The surface this nanobody covers is a short loop between two strands on its target, a secreted protein, together with neighboring stretches of helix and loop. It mixes small nonpolar residues with charged ones, including several arginines.

Target sequence: MTGEGCEPDVPGAGGFVVDARDGRVGRVTGRSGPNLRLRPPGGGPEWDCPPEAVRPASPGVVLRARVTEINREGQLPR

Starting nanobody: QVQLQESGGGLVQPGGSLRLSCAASGDFSSIDNVGWYRQAPGHQRELVAVKLSDGTTLYTESVKGRFTISRDNARKMVYLQMNSLKPEDTAVYYCNAIRFLSDYDPYDKDQYWGQGTQVTVSS

The two are predicted to dock like this:
């Protein structure tokens, strides 16, 4: 229930959501004030999303996002 | 395909009001989200207001309570009512529209922008 913002060191702890404002998909990594902090599965800066804009990601979207994360992690230099 | 054209910008004194209009042409009924963004010189374009397909309206914090977004599907119009204007609101304002092409894939979308209208708040 209360996983966001507490323990940021747990990889992949949050689930994926959709930011309905523009359709971006992100993994919940915590909170930023009243907003959720989201991480793009393909890399790049995190962003803040108000809870009112958060929508559930369908199973297909979740799978696609997880595959994107896994592929990106395999490409990172050591 | 949708084309957007903004109007209603201009010079206004602090505390004044303006109403921006955005006329859509083409298939406006397929548009899910409508919104307004703004860009001041030397700054990135920022979201001002958005109205989602479910009717939810969201505003950046600095304009809450002063600005109101609305949508008129019959007239193919999007509006931004701007009250209690401040010099910090000076920017080019852009109308934005998003059509999601899939109920379950938010990556599959079309996005449309107008050319912008200048709002200047100055004494």
């Amino acid at each position: 229930m209360t996983g966001e913002g507490c323990e940021p060191d747990v990889p992949g702890a949050g689930g994926f959501v959709v930011d309905a404002r523009d359709g971006r998909v992100g993994r919940v990594t915590g909170r930023s004030g009243p907003n959720l902090r989201l991480r793009p599965p393909g890399g790049g800066p995190e962003w803040d999303c108000p809870p009112e804009a958060v929508r559930p990601a369908s199973p297909g979207v979740v799978l696609r996002a997880r595959v994107t994360e896994i592929n990106r992690e395999g490409q990172l230099p050591r | 395909q949708v084309q957007l054209q903004e109007s209603g910008g201009g010079l206004v004194q602090p505390g004044g009001s303006l109403r921006l209009s955005c006329a859509a042409s083409g298939d406006f009924s397929s548009i899910d989200n409508v919104g307004w963004y703004r860009q001041a010189p030397g700054h990135q374009r920022e979201l001002v207001a958005v109205k989602l397909s479910d009717g939810t309206t969201l505003y950046t914090e600095s304009v809450k309570g002063r600005f109101t977004i609305s949508r008129d599907n019959a007239r193919k119009m999007v509006y931004l009512q701007m009250n209690s204007l401040k010099p910090e609101d000076t920017a080019v304002y852009y109308c934005n529209a998003i059509r999601f092409l899939s109920d379950y894939d938010p990556y599959d979308k079309d996005q449309y922008w107008g050319q912008g209208t200048q709002v200047t708040v100055s004494s």

Residues are numbered sequentially along each chain, without an antibody numbering scheme. The nanobody's three binding loops, CDR1, CDR2 and CDR3, all reach the target loop formed by Ala20, Arg21 and Asp22. All structures and outcomes here are computed predictions, and none was measured in an experiment.

Each design makes one change to the current lead, which is initially the starting nanobody. A change is carried forward only if it comes out ahead.

## Design 1: Thr56 to Glu

Thr56, in the binder's CDR2, only grazes the target's Arg55. Changing it to glutamate is predicted to be deleterious. The variant has no reliable modelled pose, so contacts cannot explain the result, but a nearby opposite charge is apparently no guarantee of a gain.

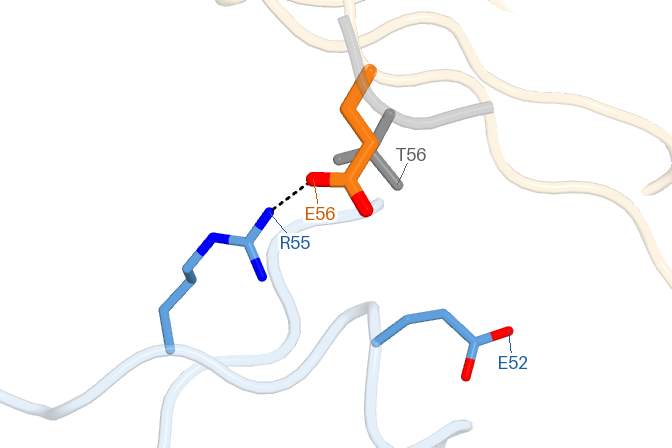
Thr56 to Glu near target Glu52 and Arg55, with the old side chain in gray, the new one in orange and target residues in blue. The close-ups each come from a single predicted structure, whose polar contacts are dashed; some don't hold up in repeat predictions, and the text doesn't count them.

## Design 2: Phe100 to Gln

Phe100, in CDR3, rests against the target's Asp22 and Gly23. A glutamine here is expected to hurt badly, and the binder can no longer be placed with confidence. Glycine leaves the target's backbone exposed, and a flat ring may cover it better than a flexible polar chain does.

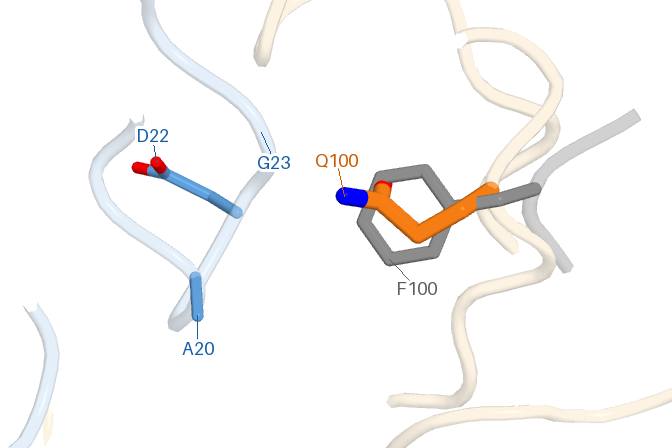
Phe100 to Gln, overlaid on the earlier pose, with target Ala20, Asp22 and Gly23.

## Design 3: Phe100 to Leu

Leucine replaces the same ring over target Asp22 and Gly23, keeping the position hydrophobic. This design comes out far behind in the prediction, with no dependable pose. Hydrophobicity alone seems insufficient, which points to the ring's size or flatness.

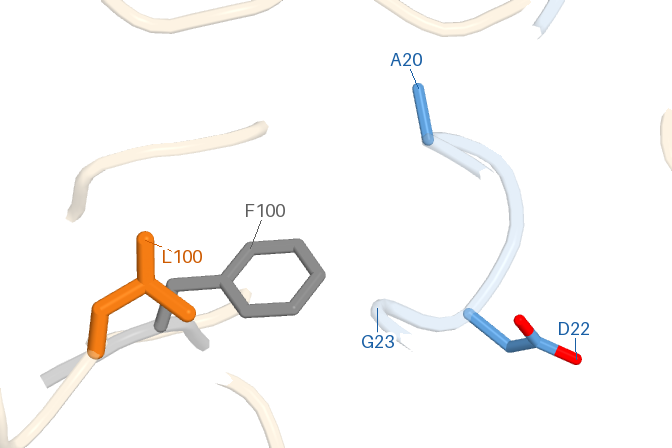
Phe100 to Leu beside target Ala20, Asp22 and Gly23.

## Design 4: Phe100 to Asn

Asparagine puts a short amide where Phe100 meets the target's Asp22 and Gly23. The change is predicted to be strongly deleterious. The new contacts are uncertain, but any hydrogen bonds the amide offers probably cannot repay the lost packing.

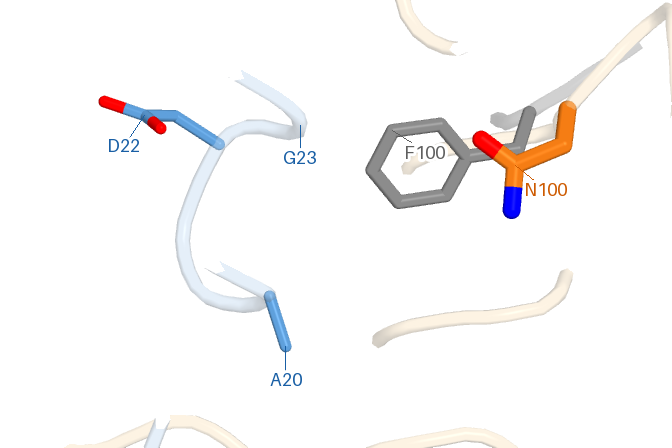
Phe100 to Asn beside target Ala20, Asp22 and Gly23.

## Design 5: Ile98 to Asp

Ile98, also in CDR3, lies against the target's Asp22. With aspartate in its place, the design falls far behind in the prediction, and no trustworthy pose emerges. The change likely costs twice, removing nonpolar contact and setting one negative charge beside another.

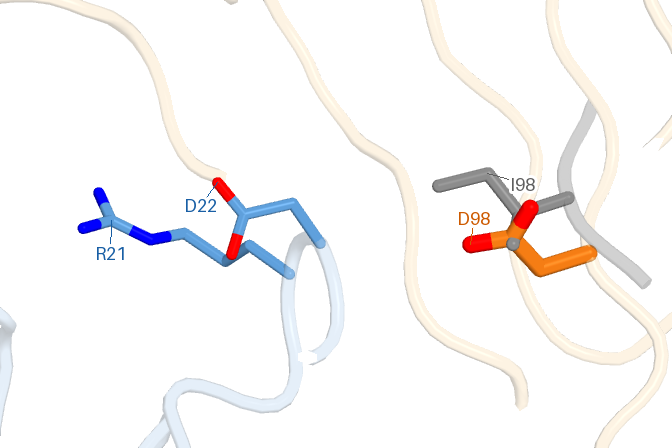
Ile98 to Asp with target Arg21 and Asp22.

## Design 6: Asn33 to Tyr

In CDR1, Asn33 hydrogen bonds to the backbone of target Ala20 and Arg21. Swapping it for tyrosine is expected to do substantial harm, and the binder's placement becomes uncertain. Hydrogen bonds to a backbone demand a particular distance and angle, which the much larger tyrosine probably cannot match.

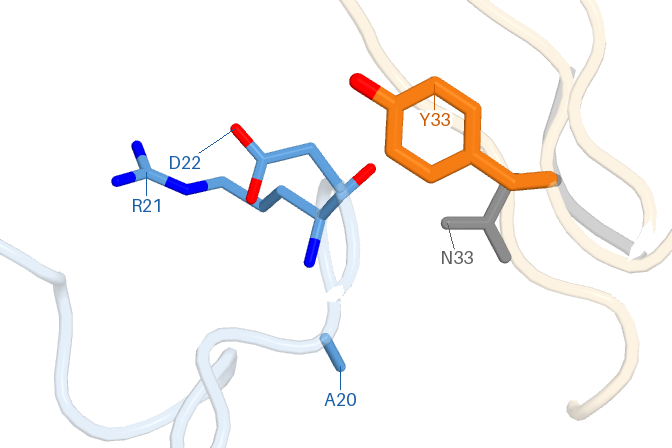
Asn33 to Tyr, overlaid on the earlier pose, with target Ala20, Arg21 and Asp22.

## Design 7: Phe100 to Ser

Serine trades the binder's ring on target Asp22 and Gly23 for a small hydroxyl side chain. This is predicted to be deleterious, though less so than the earlier replacements here. Lost ring contact is again the likely cost. Without a reliable pose, the milder penalty goes unexplained.

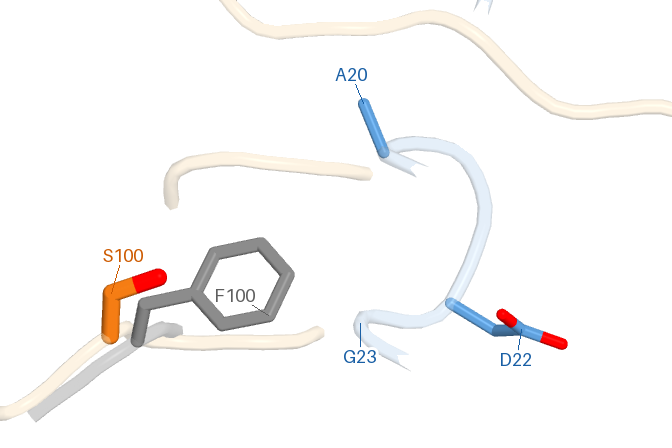
Phe100 to Ser beside target Ala20, Asp22 and Gly23.

## Design 8: Ile98 to Tyr

The binder's Ile98, which touches target Asp22, becomes a large aromatic residue. The design comes out behind in the prediction, with its pose unresolved. Taken with the aspartate result, this suggests that the position suits a nonpolar side chain of moderate size.

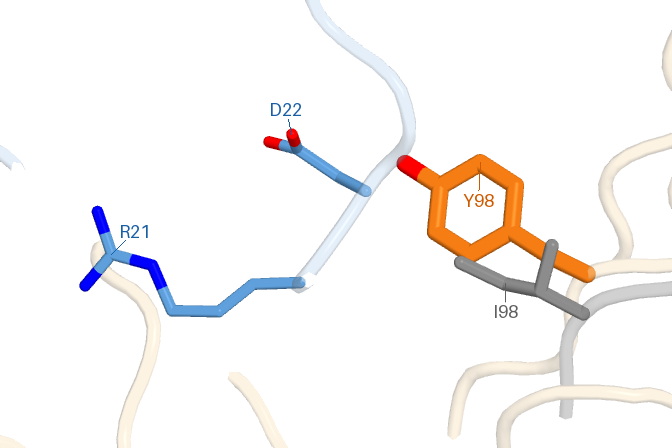
Ile98 to Tyr with target Arg21 and Asp22.

## Design 9: Tyr104 to Lys

Tyr104, in CDR3, uses its backbone to hydrogen bond with the target's Ser58. A change to lysine is predicted to be neutral, so the starting nanobody remains the current lead. The lysine just brushes target Val61, and the Ser58 bond is no longer seen. Neither that bond nor the ring appears essential in this setting.

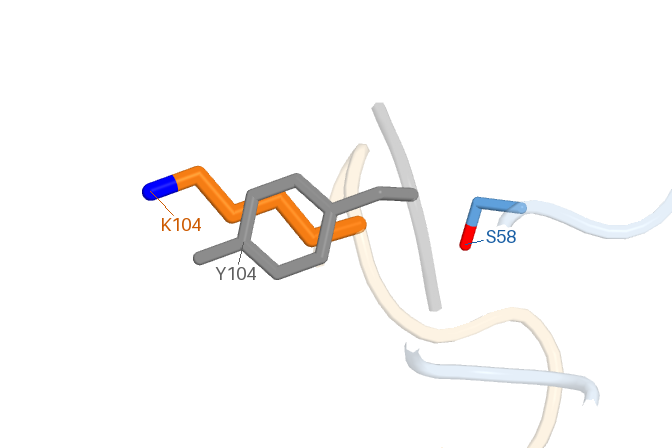
Tyr104 to Lys with target Ser58.

## Design 10: Phe100 to Thr

Threonine brings a methyl and a hydroxyl to the spot where Phe100 covers target Asp22 and Gly23. It is expected to hurt severely, and it yields no convincing pose. Polar and aliphatic replacements have both fallen short, consistent with a need for a broad aromatic face.

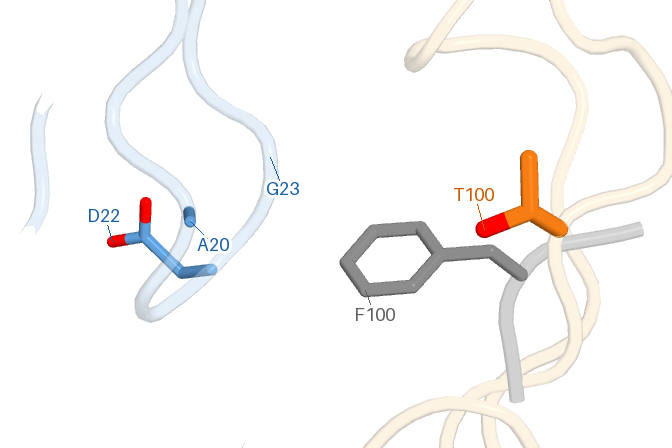
Phe100 to Thr beside target Ala20, Asp22 and Gly23.

## Design 11: Leu58 to Ile

Leu58, in CDR2, sits against the target's Arg21 and Ala53. Changing it to its isomer isoleucine is predicted to be beneficial, and this design becomes the current lead.

Ile58 keeps both contacts and also reaches target Glu52. Charged side chains have nonpolar stems that a hydrophobic residue can lean on, and moving the branch point closer to the backbone may fit this patch more snugly.

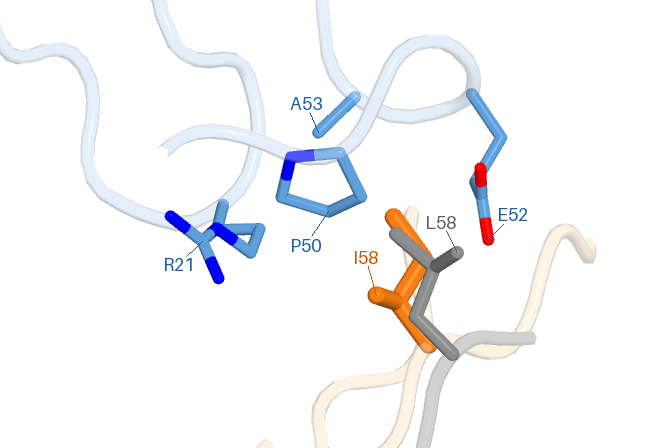
Leu58 to Ile among target Arg21, Pro50, Glu52 and Ala53.

## Design 12: Tyr107 to Arg

Tyr107, in CDR3, nestles against the target's Val25 and Arg64. With arginine there, the design lands far behind the current lead in the prediction and cannot be placed reliably. Plausibly it loses the ring's packing while bringing a positive charge too close to that of Arg64.

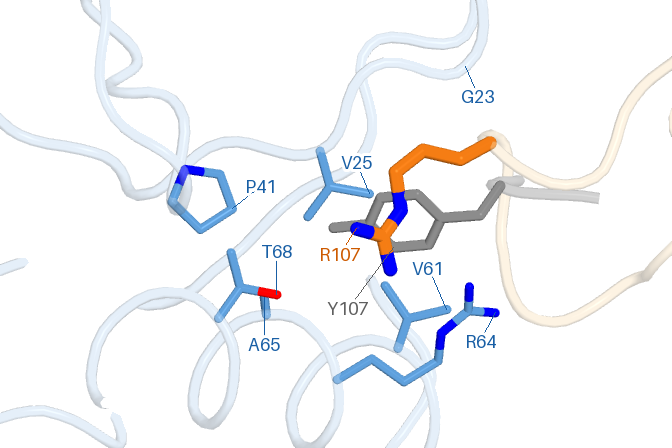
Tyr107 to Arg, overlaid on the earlier pose, with target residues including Val25, Val61 and Arg64.

## Design 13: Asp54 to Tyr

Asp54, in CDR2, forms a salt bridge with the target's Arg55. Replacing it with tyrosine is expected to hurt. The tyrosine makes no lasting contact with the target. Aromatic rings can stack on arginine, but here the charge pair seems to be lost with nothing in return.

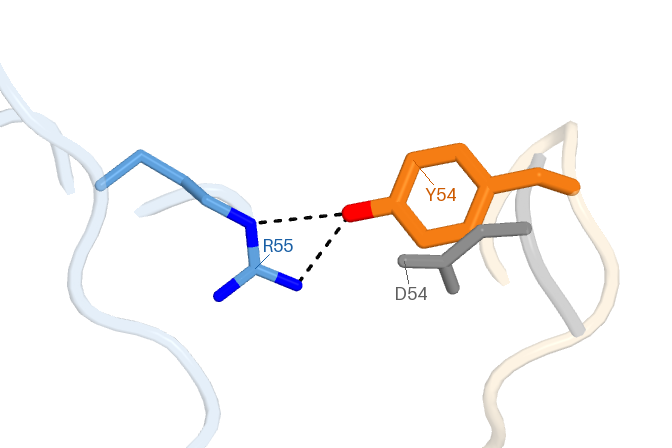
Asp54 to Tyr with target Arg55.

## Design 14: Pro106 to Asp

Pro106, in CDR3, touches the target's Val18, Gly23 and Val61. The aspartate variant comes out ahead in the prediction and becomes the current lead, carrying Ile58 with it.

Asp106 forms a hydrogen bond between its own backbone and that of target Gly23, and it lies against target Arg24. Its neighbors adjust too. The binder's Asp103, Tyr104 and Asp105 gain contacts with target Ser58, Val18 and Val61 respectively, while the binder's Tyr107 loses touch with target Val25.

Proline has no backbone NH and restricts the chain's shape, so removing it may let CDR3 pair with the target's strand. A negative charge near Arg24 could also help, though this one replacement cannot separate the two effects.

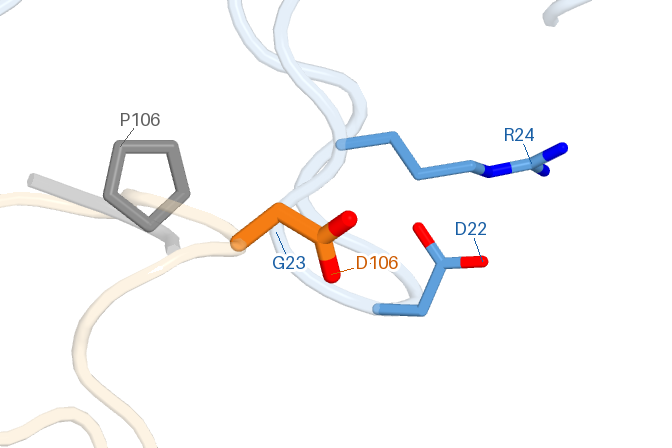
Pro106 to Asp, with the old binder overlaid on the new pose, beside target Asp22, Gly23 and Arg24.

## Design 15: Asn33 to Thr

The binder's Asn33, hydrogen bonded to the backbone of target Ala20 and Arg21, becomes threonine, another small polar residue. The change is predicted to be deleterious. Thr33 keeps the bond to Ala20 but drops the one to Arg21. Since tyrosine also fell behind, asparagine's particular reach and amide group probably matter.

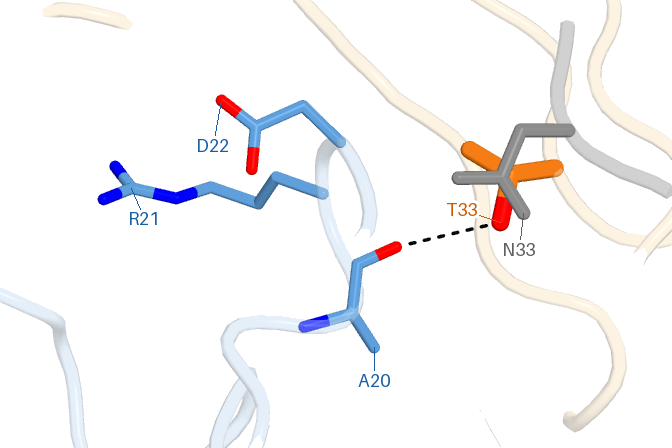
Asn33 to Thr with target Ala20, Arg21 and Asp22.

## Design 16: Leu101 to Pro

Leu101 lies in CDR3 and has no consistent contact with the target. Changing it to proline is expected to help, making this design the current lead.

Pro101 also stays clear of the target, and the binder's Asp103 loses its contact with target Ser58, so the contacts do not explain the gain. One possibility is that proline steadies the loop next to Phe100 in a useful shape.

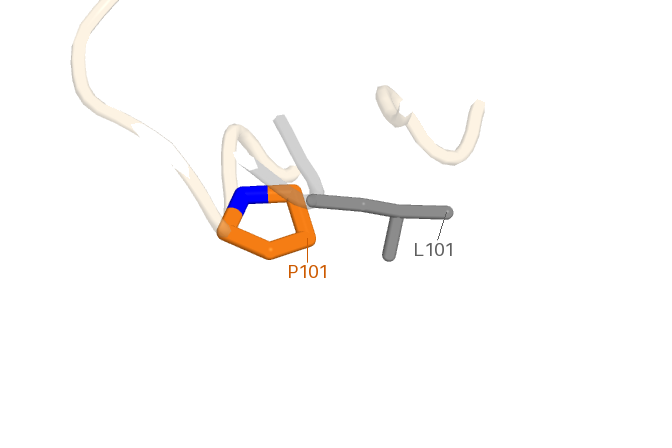
Leu101 to Pro, with no target residue near enough to be drawn.

## What this target wants from a binder

The best design overall is Design 16, which combines Leu58 to Ile, Pro106 to Asp and Leu101 to Pro. It comes out far ahead of the starting nanobody in the prediction, and its interface is modelled with confidence.

Final nanobody: QVQLQESGGGLVQPGGSLRLSCAASGDFSSIDNVGWYRQAPGHQRELVAVKLSDGTTIYTESVKGRFTISRDNARKMVYLQMNSLKPEDTAVYYCNAIRFPSDYDDYDKDQYWGQGTQVTVSS

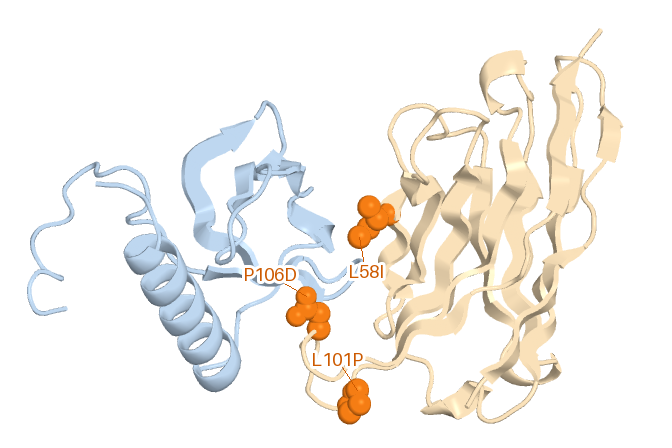
The whole final complex, with the target in pale blue, the binder in pale orange and side chains that differ from the start as orange spheres.

The predictions favor a binder that closely grips the target from Ala20 to Gly23, largely through that segment's backbone. The binder's Asn33 hydrogen bonds to Ala20 and Arg21, its Lys109 to Asp22, and the backbone of its Asp106 to Gly23. Nonpolar packing surrounds these bonds, with an aromatic ring preferred at binder position 100 and isoleucine at 98 and 58. The binder's Leu47, Val50 and Leu52 add to this packing, though, like Lys109, they were never varied.

Farther out, the modelled interface pairs acidic side chains with the target's arginines: binder Asp54 with Arg55, and binder Asp105 with Arg64, which also supports the ring of binder Tyr107. Binder position 104 tolerates lysine in the starting design, although its tyrosine ends up against target Ala20 and Arg55 in the final one. Proline's value depends on its place, as it is favored over leucine at 101 but is better replaced by aspartate at 106.

The predictions argue against trading the binder's Phe100 for a smaller, nonaromatic residue, altering the reach of Asn33, putting a bulky ring at 98, adding glutamate at 56 or giving up the Asp54 salt bridge. They also strongly disfavor the changes that swap a packing residue for a charge matching its target neighbor: aspartate beside Asp22 and arginine beside Arg64.